Designing an antibody against a DUF3574 protein

The target is a DUF3574 domain-containing protein from Alphaproteobacteria, and the sequence shown may be just one domain of it.

Target sequence: MRTAQLFFGQNVGGKPGVSAAEFRKFVDEELTPRFPSGLTVLEGGGQWKGDENKLIREASKVVVLVLPNGIDANLKLNAARKAYKARFNQESVLLVTQPACVDF

The site is mostly helical, with neighbouring loop and strand residues, and mixes many lysines and arginines with acidic and nonpolar side chains. The binder is an antibody Fv.

Starting design: VH: EVQLQQPGPVLVKPGASVRMSCKASGYTFTKFEMNWVKQSHGKSLEWIGIIYPKYGTAKYNQKFKGKATLTVDTSSSTAYMELNSLTSEDSAVYYCTRDASGDDTTDGLDYWGQGTSVTVSS VL: DVVLTQTPLSLPVNIGDQASISCKSTKSLLDADGLEKLDWYLQKPGQSPQLLIYLVSYRYSGVPDRFSGSGSGTDFTLKISRVEAEDLGVYYCFQDKSPPTFGSGTKLEIK

Computed backbone of the complex, before any changes:
């Protein structure tokens, strides 16, 4: 088993652009069908130093999943990230995975 | 049966534009991404770009930005590529090809059109 | 851009020989989701490319088991255990990190 965290940035073209309603529709259409055992959506904010040492902030949604190891789960993660990038014209979706012991 | 039908060879003049089609059948068109690939004579394959029929959004290889425009007509299950300002360097075979990842169980470019040969001559 | 270098560029064989084709990438193709999106395609004379192997080692439906893919990171190999006449053509590796790129090609031909 492993945990997966998907970081969905909410800016489009460097400006806020993905609404709460749009994100909820994305989750309902693209994430829940692929991960029916469930997911948790966390509200977040990213911060970093950009060009010329300028502080940059972006709202984000973090989706936390608990997944089996194996190619089937990997293919679903890939497809979900591609769907978000296509739907909201994003360049990337950060994914972090860690091995985990899981009990229900 | 999945099929991608492309038109036959075209001869065009320098400076003109050409728009070629890729008509899909045998699958749900909006579920799978469509790629376009250039093959120049005696050269390897070059990826031009991808279009997401469900959303109509396209992404391009930087080399082809401004040269190629990708569109879809979902009512006819047809993808299009337009090449503008044609030069002899645009003479090539152009393929449309489906990304299999739309079904979440495979990956790769699993179906290819037969290719449209474009010849630019003065 | 990620460059895929294939060796050899030409591979003359007899029918029944084993063949081996190398593809080397300038960057690791491993992603955090555990996928390595390295494909192999065959373009037979006068035909469109056809998918043989995806994700390094998975045979696409209908591809004979004499084809096998292996490798990781930056080094990948396609093997054909017993070459048949229908295997002749040009083999390309392909990766889909941004932007997607194809290898230079390896022509499998009769000695």
């Amino acid at each position: 088993m492993r945990t997966a965290q998907l970081f969905f940035g909410q800016n489009v073209g460097g400006k806020p652009g993905v609404s709460a309603a749009e994100f909820r529709k994305f989750v309902d259409e693209e994430l829940t069908p692929r991960f029916p055992s469930g997911l948790t959506v966390l509200e977040g904010g990213g911060q970093w130093k950009g060009d010329e040492n300028k502080l940059i902030r972006e709202a984000s949604k973090v989706v936390v999943l608990v997944l089996p190891n194996g190619i089937d789960a990997n293919l679903k993660l890939n497809a979900a990230r591609k769907a978000y990038k296509a739907r909201f014209n994003q360049e990337s979706v950060l994914l972090v995975t860690q091995p985990a012991c899981v009990d229900f | 049966e999945v099929q991608l039908q492309q038109p036959g060879p075209v001869l065009v003049k320098p400076g003109a534009s050409v728009r070629m089609s890729c008509k899909a059948s045998g699958y749900t068109f909006t579920k799978f991404e469509m790629n376009w690939v250039k093959q120049s004579h005696g050269k390897s394959l070059e990826w031009i770009g991808i279009i997401y029929p469900k959303y109509g959004t396209a992404k391009y290889n930087q080399k082809f930005k401004g040269k190629a425009t990708l569109t879809v007509d979902t009512s006819s299950s047809t993808a299009y590529m337009e090449l503008n300002s044609l030069t002899s360097e645009d003479s090539a075979v152009y393929y449309c090809t489906r990304d299999a990842s739309g079904d979440d169980t495979t990956d790769g470019l699993d179906y290819w059109g037969q290719g449209t040969s474009v010849t630019v001559s003065s | 851009d990620v460059v895929l270098t294939q060796t050899p560029l030409s591979l003359p064989v007899n029918i029944g020989d084993q063949a081996s084709i190398s593809c080397k990438s300038t960057k690791s193709l491993l992603d955090a989701d555990g996928l390595e999106k390295l494909d192999w395609y065959l373009q037979k004379p006068g035909q469109s490319p056809q998918l043989l192997i995806y994700l390094v080692s998975y045979r696409y439906s209908g591809v004979p088991d004499r084809f096998s893919g292996s490798g990781s990171g930056t080094d990948f190999t396609l093997k054909i255990s017993r070459v048949e006449a229908e295997d002749l053509g040009v083999y390309y590796c392909f990766q889909d990190k941004s932007p997607p790129t194809f290898g230079s090609g390896t022509k499998l031909e009769i000695k």

All structures and all shifts in binding described here come from computation, not experiment. Numbering runs sequentially along each chain and follows no antibody scheme. Binder residues are labelled heavy-chain or light-chain, and unlabelled residues are the target's. Each design is built from, and compared with, the best one so far, called the working design.

1. Q: Heavy-chain Tyr55, in CDR-H2, hydrogen-bonds to the target's Glu30 and rests against Ala86 and Arg87. What does heavy-chain Tyr55→Leu do? A: Predicted affinity falls, and the starting design stays. Leucine still meets Arg87 but loses Glu30 and Ala86, and contacts shift elsewhere too. A purely nonpolar side chain probably cannot replace a ring that offers both a broad face and a hydroxyl.

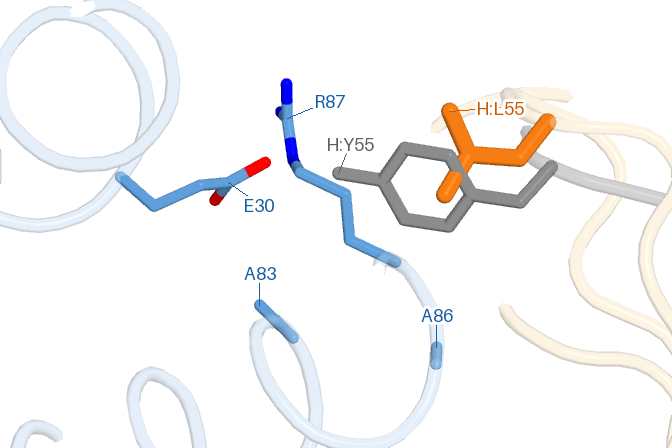
Heavy-chain Tyr55→Leu beside Glu30, Ala83, Ala86 and Arg87, with the old side chain gray, the new one orange and target residues blue. Each close-up shows one of several predicted models, with close polar atoms joined by dashes; the text follows the consensus of the predictions, so the two can differ.

2. Q: What if that side chain, which reaches Glu30, Ala86 and Arg87, is removed by heavy-chain Tyr55→Gly? A: This design is expected to be a weaker binder and is set aside. Glycine makes no lasting target contact, and heavy-chain Lys54 swaps its salt bridge from Glu30 to Glu29 while nearing the like-charged Arg87. Losing the ring's packing and polar reach is the likely cost.

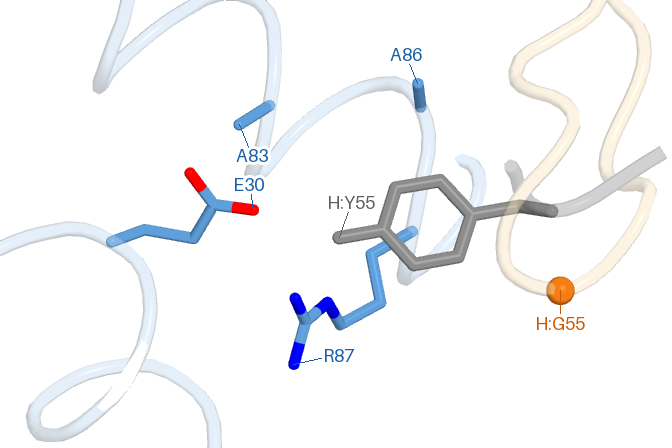
Heavy-chain Tyr55→Gly, shown with Glu30, Ala83, Ala86 and Arg87.

3. Q: Heavy-chain Thr106, in CDR-H3, only grazes the target's Leu75. How does heavy-chain Thr106→Met fare? A: Predicted affinity increases, and this becomes the working design. Methionine is just as marginal against Leu75, so its own contacts do not explain the gain. Elsewhere, heavy-chain Lys59 gains a salt bridge to Glu91, and heavy-chain Tyr55 moves its hydrogen bond from Glu30 to Arg87. The effect may be indirect, through the loop's shape.

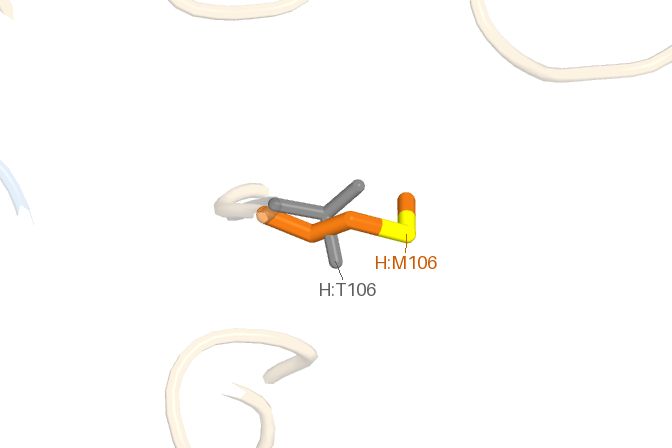
Heavy-chain Thr106→Met, with no target residue near enough to be drawn.

4. Q: Heavy-chain Tyr52 lies against Ala86, heavy-chain Thr57 bonds to the Ala86 backbone and touches Asn89, and heavy-chain Ser101 hydrogen-bonds to Lys82. What follows from heavy-chain Tyr52→Val + Thr57→Ile + Ser101→Thr? A: Predicted affinity decreases, so none is kept. Valine still touches Ala86 and threonine still bonds to Lys82, while isoleucine keeps only the Asn89 contact. Heavy-chain Lys54 and Lys59 lose their salt bridges to Glu30 and Glu91. CDR-H2 may sit less snugly, but no single change can be blamed.

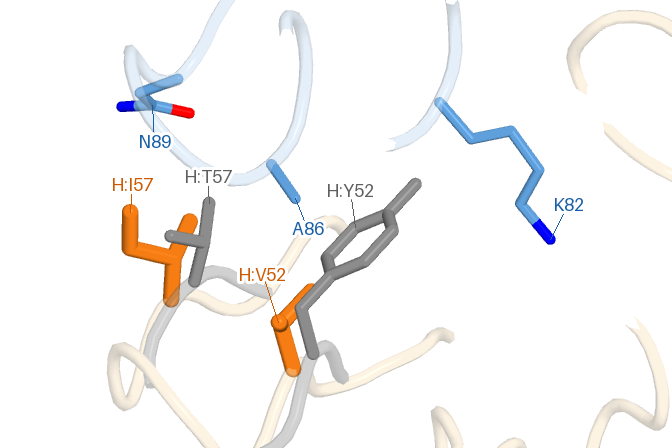
Heavy-chain Thr57→Ile + Tyr52→Val, shown with Lys82, Ala86 and Asn89.

5. Q: Heavy-chain Tyr55 now touches Ala86 and Arg87 and hydrogen-bonds to the latter. What comes of heavy-chain Tyr55→Glu? A: Predicted affinity falls, and tyrosine stays. Glutamate touches both residues but loses the hydrogen bond and forms no salt bridge with Arg87. Nearby Glu30 may make an acid unwelcome. Together with leucine and glycine, this suggests that the position favors a large ring with a polar tip.

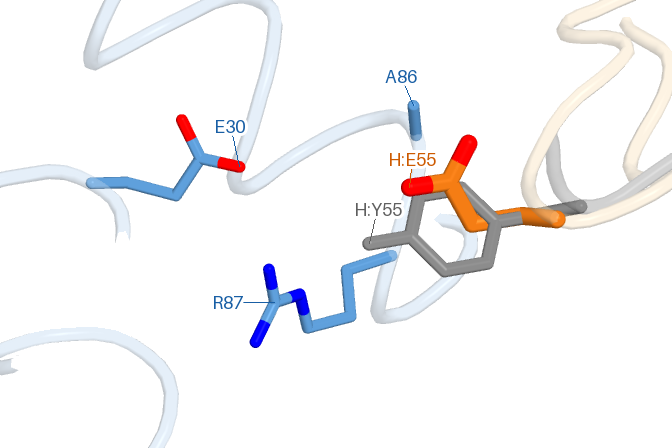
Heavy-chain Tyr55→Glu, shown with Glu30, Ala86 and Arg87.

6. Q: Heavy-chain Ser101, in CDR-H3, hydrogen-bonds to the target's Lys82. What is the effect of heavy-chain Ser101→Tyr alone? A: A weaker binder is expected, and serine is retained. Tyrosine leans against Lys82 without bonding to it. Its hydroxyl lies much farther from the backbone than serine's, so a compact residue probably fits better this close to the helix.

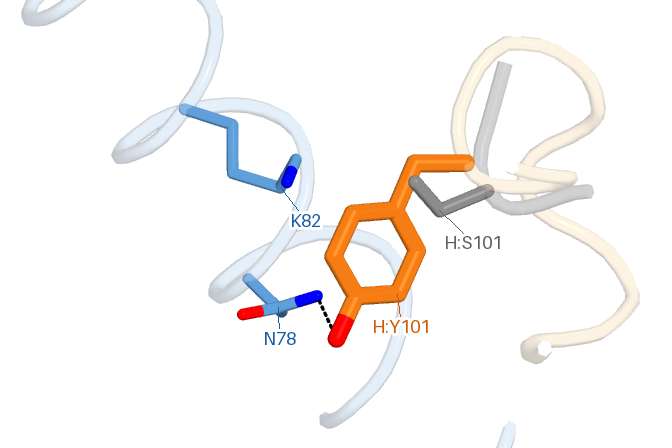
Heavy-chain Ser101→Tyr, shown with Asn78 and Lys82.

7. Q: Light-chain Leu35, in CDR-L1, nestles against Asn74, Leu75 and Asn78. What happens with its isomer, in light-chain Leu35→Ile? A: Predicted affinity falls sharply, and the change is dropped. Isoleucine retains only Asn74, and distant heavy-chain contacts with Asn89 and Glu91 disappear. The two side chains are similarly hydrophobic, so shape is the likely cause: isoleucine branches next to the backbone, whereas leucine spreads farther out.

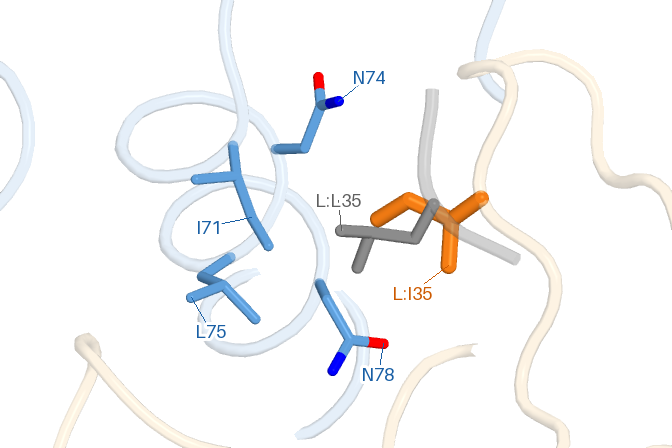
Light-chain Leu35→Ile, shown with Ile71, Asn74, Leu75 and Asn78.

8. Q: Light-chain Ala32 touches Leu95 on a target strand, and its backbone hydrogen-bonds to Thr97. How does light-chain Ala32→Gly compare? A: Predicted affinity decreases, so alanine remains. Glycine only brushes Leu95, and the Thr97 bond is gone, as are heavy-chain contacts with Asn89 and Glu91. Removing the methyl group probably both reduces packing and loosens the loop.

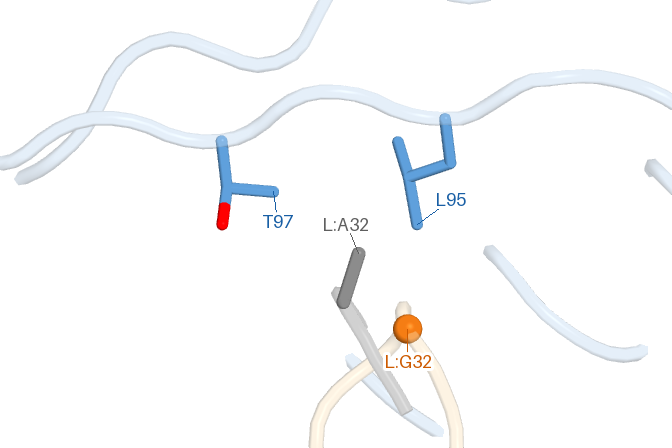
Light-chain Ala32→Gly, shown with Leu95 and Thr97.

9. Q: Returning to the leucine that covers Asn74, Leu75 and Asn78, what does light-chain Leu35→Val do? A: The design is expected to be a much weaker binder and is not kept. Valine reaches only Asn74, and the salt bridge from heavy-chain Glu33 to Lys82 is also lost. Valine is shorter than leucine and shares isoleucine's early branch, which supports the argument from shape.

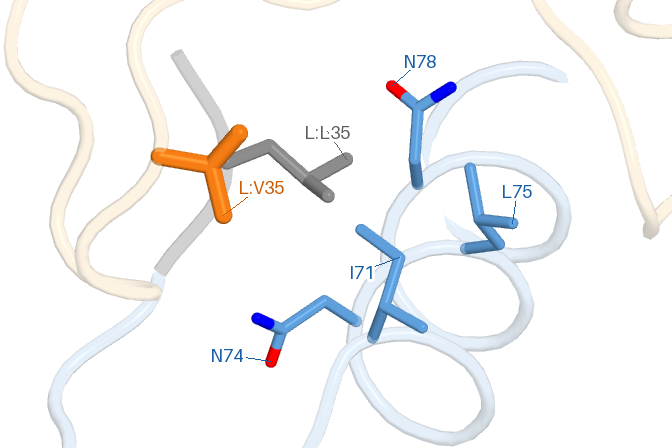
Light-chain Leu35→Val, shown with Ile71, Asn74, Leu75 and Asn78.

10. Q: In CDR-H3, heavy-chain Ser101 bonds to Lys82, heavy-chain Asp104 forms a salt bridge with Arg34, and heavy-chain Thr105 skims Leu75. What results from heavy-chain Ser101→Gln + Asp104→Trp + Thr105→Phe? A: Predicted affinity drops steeply, and the working design stands. The antibody cannot be placed reliably on the target, so no new contacts can be read. Added bulk and the loss of an acid facing a basic surface are plausible causes, but they cannot be separated.

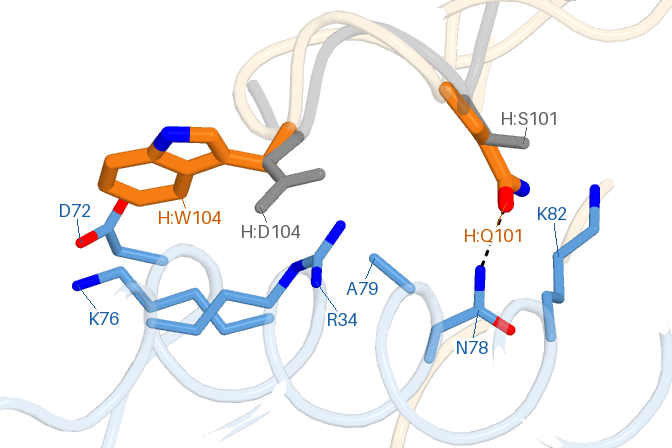
Heavy-chain Asp104→Trp + Ser101→Gln, shown with Arg34, Asp72, Lys76, Asn78, Ala79 and Lys82.

11. Q: Heavy-chain Thr57 contacts Ala86 and Asn89, heavy-chain Lys59 bonds to Asn89, Gln90 and Glu91, and heavy-chain Asp104 pairs with Arg34. What about heavy-chain Thr57→Val + Lys59→Glu + Asp104→Ser? A: There is a large decrease in predicted affinity, and all are discarded. The modelled arrangement is too uncertain to interpret. Reversing the charge facing Glu91 and removing the one facing Arg34 could each hurt, though neither is tested alone.

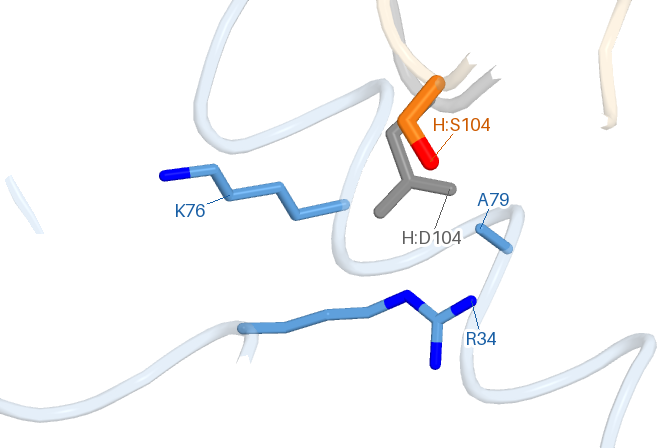
Heavy-chain Asp104→Ser, shown with Arg34, Lys76 and Ala79.

12. Q: With light-chain Leu35 still against Asn74, Leu75 and Asn78, how does the unbranched side chain of light-chain Leu35→Met fare? A: Predicted affinity falls, though less than with isoleucine or valine, and leucine stays. Methionine also holds only Asn74, so contacts at this position do not explain the milder loss. Its flexibility may be easier to accommodate, yet no substitute reproduces leucine's fit.

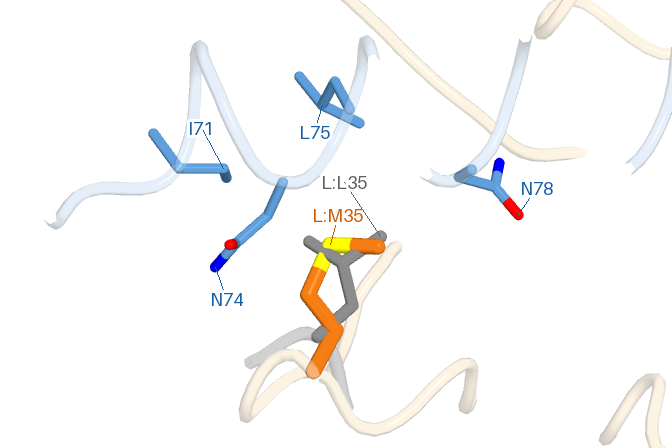
Light-chain Leu35→Met, shown with Ile71, Asn74, Leu75 and Asn78.

13. Q: Heavy-chain Ser101 bonds to Lys82, light-chain Gly34 just reaches Asn74, and light-chain Leu55 lightly touches Ile71 and Leu75. What comes of heavy-chain Ser101→Arg + light-chain Gly34→Glu + light-chain Leu55→Tyr? A: A far weaker binder is expected, and nothing carries forward. No dependable binding geometry emerges. Arginine would bring positive charge near Lys82, and every change adds bulk, but the culprit is unknown.

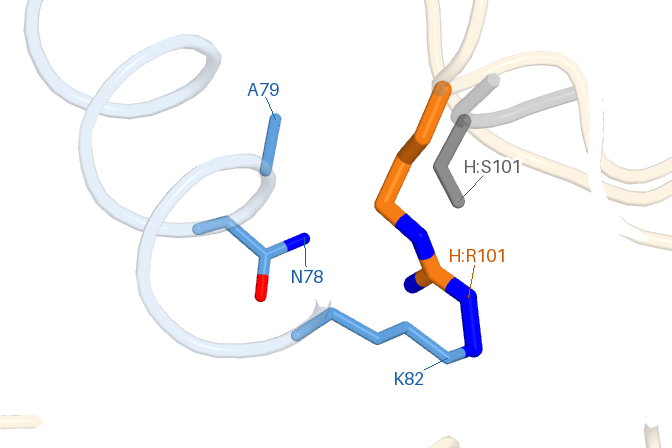
Heavy-chain Ser101→Arg, shown with Asn78, Ala79 and Lys82.

14. Q: Heavy-chain Thr57 contacts the Ala86 backbone and Asn89, heavy-chain Asp104 pairs with Arg34, and heavy-chain Asp107 has no persistent partner. What does heavy-chain Thr57→Gln + Asp104→Glu + Asp107→Gly do? A: Predicted affinity decreases, and the set is dropped. Glutamine touches Asn89 without the backbone bond, while neither glutamate nor glycine holds onto the target. The Arg34 salt bridge vanishes although the charge facing it is conserved, so side-chain length or loop shape may matter.

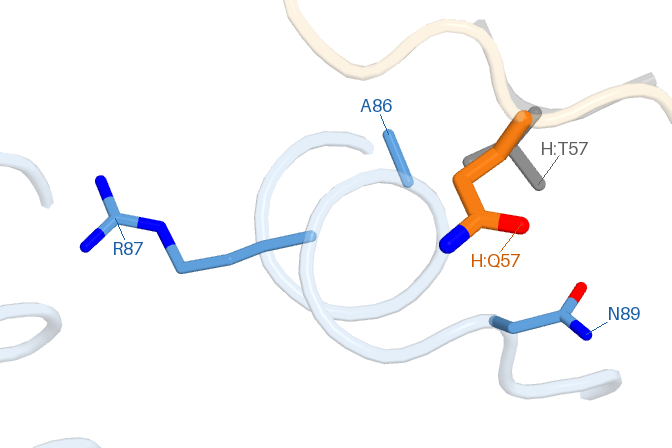
Heavy-chain Thr57→Gln, shown with Ala86, Arg87 and Asn89.

15. Q: Heavy-chain Glu33, in CDR-H1, forms a salt bridge with the target's Lys82. What is the result of heavy-chain Glu33→Leu? A: Predicted affinity rises, giving a new working design. Leucine lies against Lys82 and Ala86. Heavy-chain Tyr52 gains a hydrogen bond to Glu30 and contacts with Ala83 and Arg87, while some other CDR-H2 contacts lapse. Lysine's hydrocarbon stem and the alanine probably form a nonpolar patch that suits leucine, and heavy-chain Asp99 remains available to meet the lysine's charge.

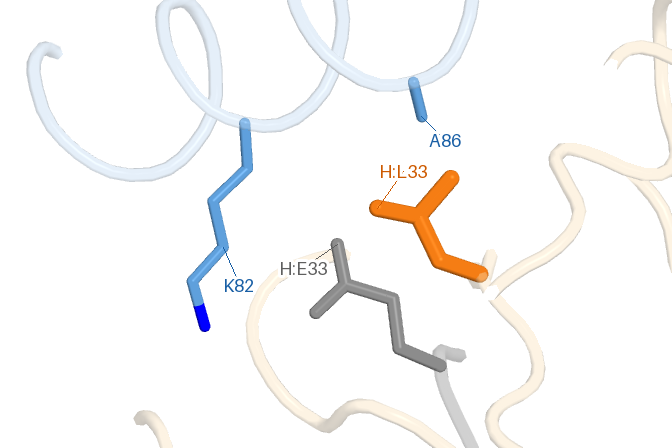
Heavy-chain Glu33→Leu, shown with Lys82 and Ala86.

16. Q: Heavy-chain Thr105 makes only glancing contact with Leu75. What does heavy-chain Thr105→Asp do? A: Predicted affinity is essentially unchanged, so threonine stays. Aspartate is equally peripheral and finds no charged partner. Extra negative charge seems to offer little without a basic residue in reach.

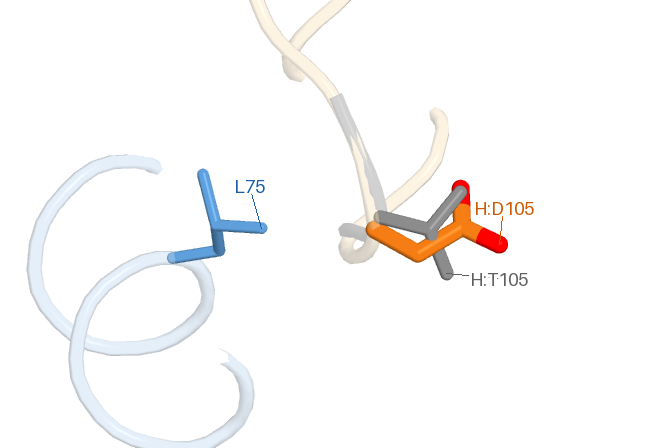
Heavy-chain Thr105→Asp, shown with Leu75.

17. Q: Heavy-chain Thr57 now hydrogen-bonds to the backbone of Ala86 and Arg87 and rests against Arg87. How does heavy-chain Thr57→Val fare alone? A: Predicted affinity holds about level, and the change is not adopted. Valine keeps the Arg87 contact without the hydrogen bonds. Heavy-chain Tyr55 loses its bond to Arg87 but gains contact with Lys25 and Glu29, and heavy-chain Lys59 bonds to the Gln90 backbone. These gains may offset the losses, making threonine's hydroxyl dispensable here.

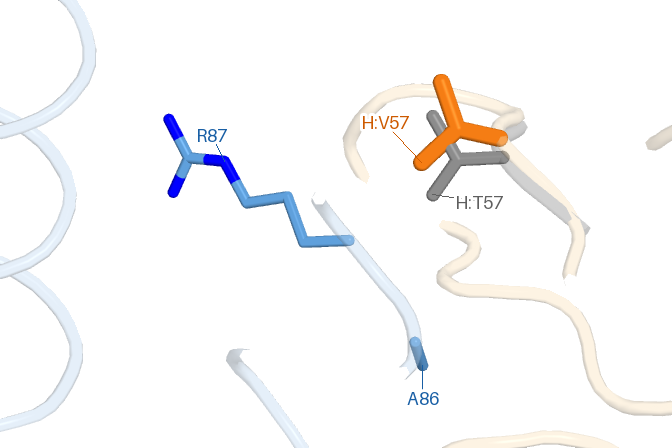
Heavy-chain Thr57→Val, shown with Ala86 and Arg87.

18. Q: Heavy-chain Thr57 bonds to the Ala86 and Arg87 backbone, light-chain Asp31 pairs with Arg81, and light-chain Pro99, in CDR-L3, has no regular target contact. What follows from heavy-chain Thr57→Asn + light-chain Asp31→Glu + light-chain Pro99→Thr? A: The design is expected to be a stronger binder, and all three are kept. Asparagine bonds to the Arg87 backbone, glutamate preserves the Arg81 salt bridge, and threonine grazes Glu91. Heavy-chain Ile50 now touches Ala86 and heavy-chain Tyr52 bonds to Arg87 in place of heavy-chain Tyr55, while light-chain Ala32 loses Leu95 and Thr97. A closer CDR-H2 fit may explain the gain, but no one change can take the credit.

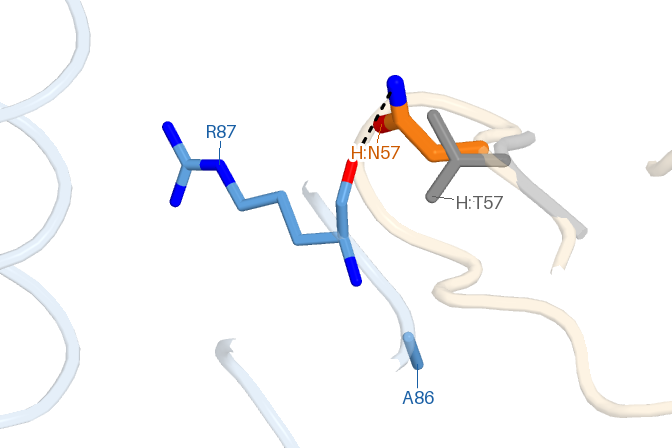
Heavy-chain Thr57→Asn, shown with Ala86 and Arg87.

Design 18 is the best overall, with a confidently modelled interface and a predicted affinity far above the start. It carries heavy-chain Glu33→Leu + Thr57→Asn + Thr106→Met and light-chain Asp31→Glu + Pro99→Thr.

Final design: VH: EVQLQQPGPVLVKPGASVRMSCKASGYTFTKFLMNWVKQSHGKSLEWIGIIYPKYGNAKYNQKFKGKATLTVDTSSSTAYMELNSLTSEDSAVYYCTRDASGDDTMDGLDYWGQGTSVTVSS VL: DVVLTQTPLSLPVNIGDQASISCKSTKSLLEADGLEKLDWYLQKPGQSPQLLIYLVSYRYSGVPDRFSGSGSGTDFTLKISRVEAEDLGVYYCFQDKSTPTFGSGTKLEIK

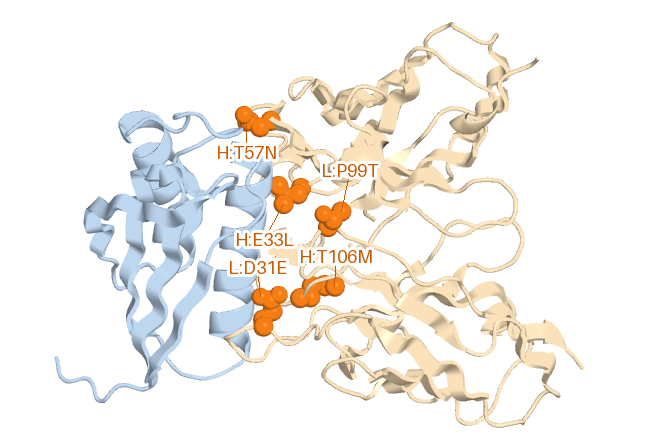
The whole final complex, with the target pale blue, the binder pale orange and side chains that differ from the start as orange spheres.

For this target, the predictions favor nonpolar contact along the helix bearing Lys82 and Ala86, surrounded by well-placed charges. Leucine suits heavy-chain position 33, and tyrosines at heavy-chain 52 and 55 cover Arg87 while bonding to Glu30 and Glu29. Light-chain 35 prefers leucine beside Asn74, and heavy-chain 101 appears to need a small residue such as serine. Methionine is favored at heavy-chain 106 for reasons the contacts leave open, while heavy-chain 57 and 105 allow some latitude.

In the final model, acids at heavy-chain 99 and 107 and light-chain 96 meet Lys82, heavy-chain Asp104 meets Arg34, and light-chain Glu31 meets Arg81. Heavy-chain Lys54 and Lys59 pair with Glu29 and Glu91. Most of these pairs are not tested individually.

The predictions argue against replacing heavy-chain Tyr55, putting glycine at light-chain 32, and above all putting isoleucine or valine at light-chain 35. They also disfavor combinations that crowd CDR-H3 or strip away the charges facing Arg34 and Glu91.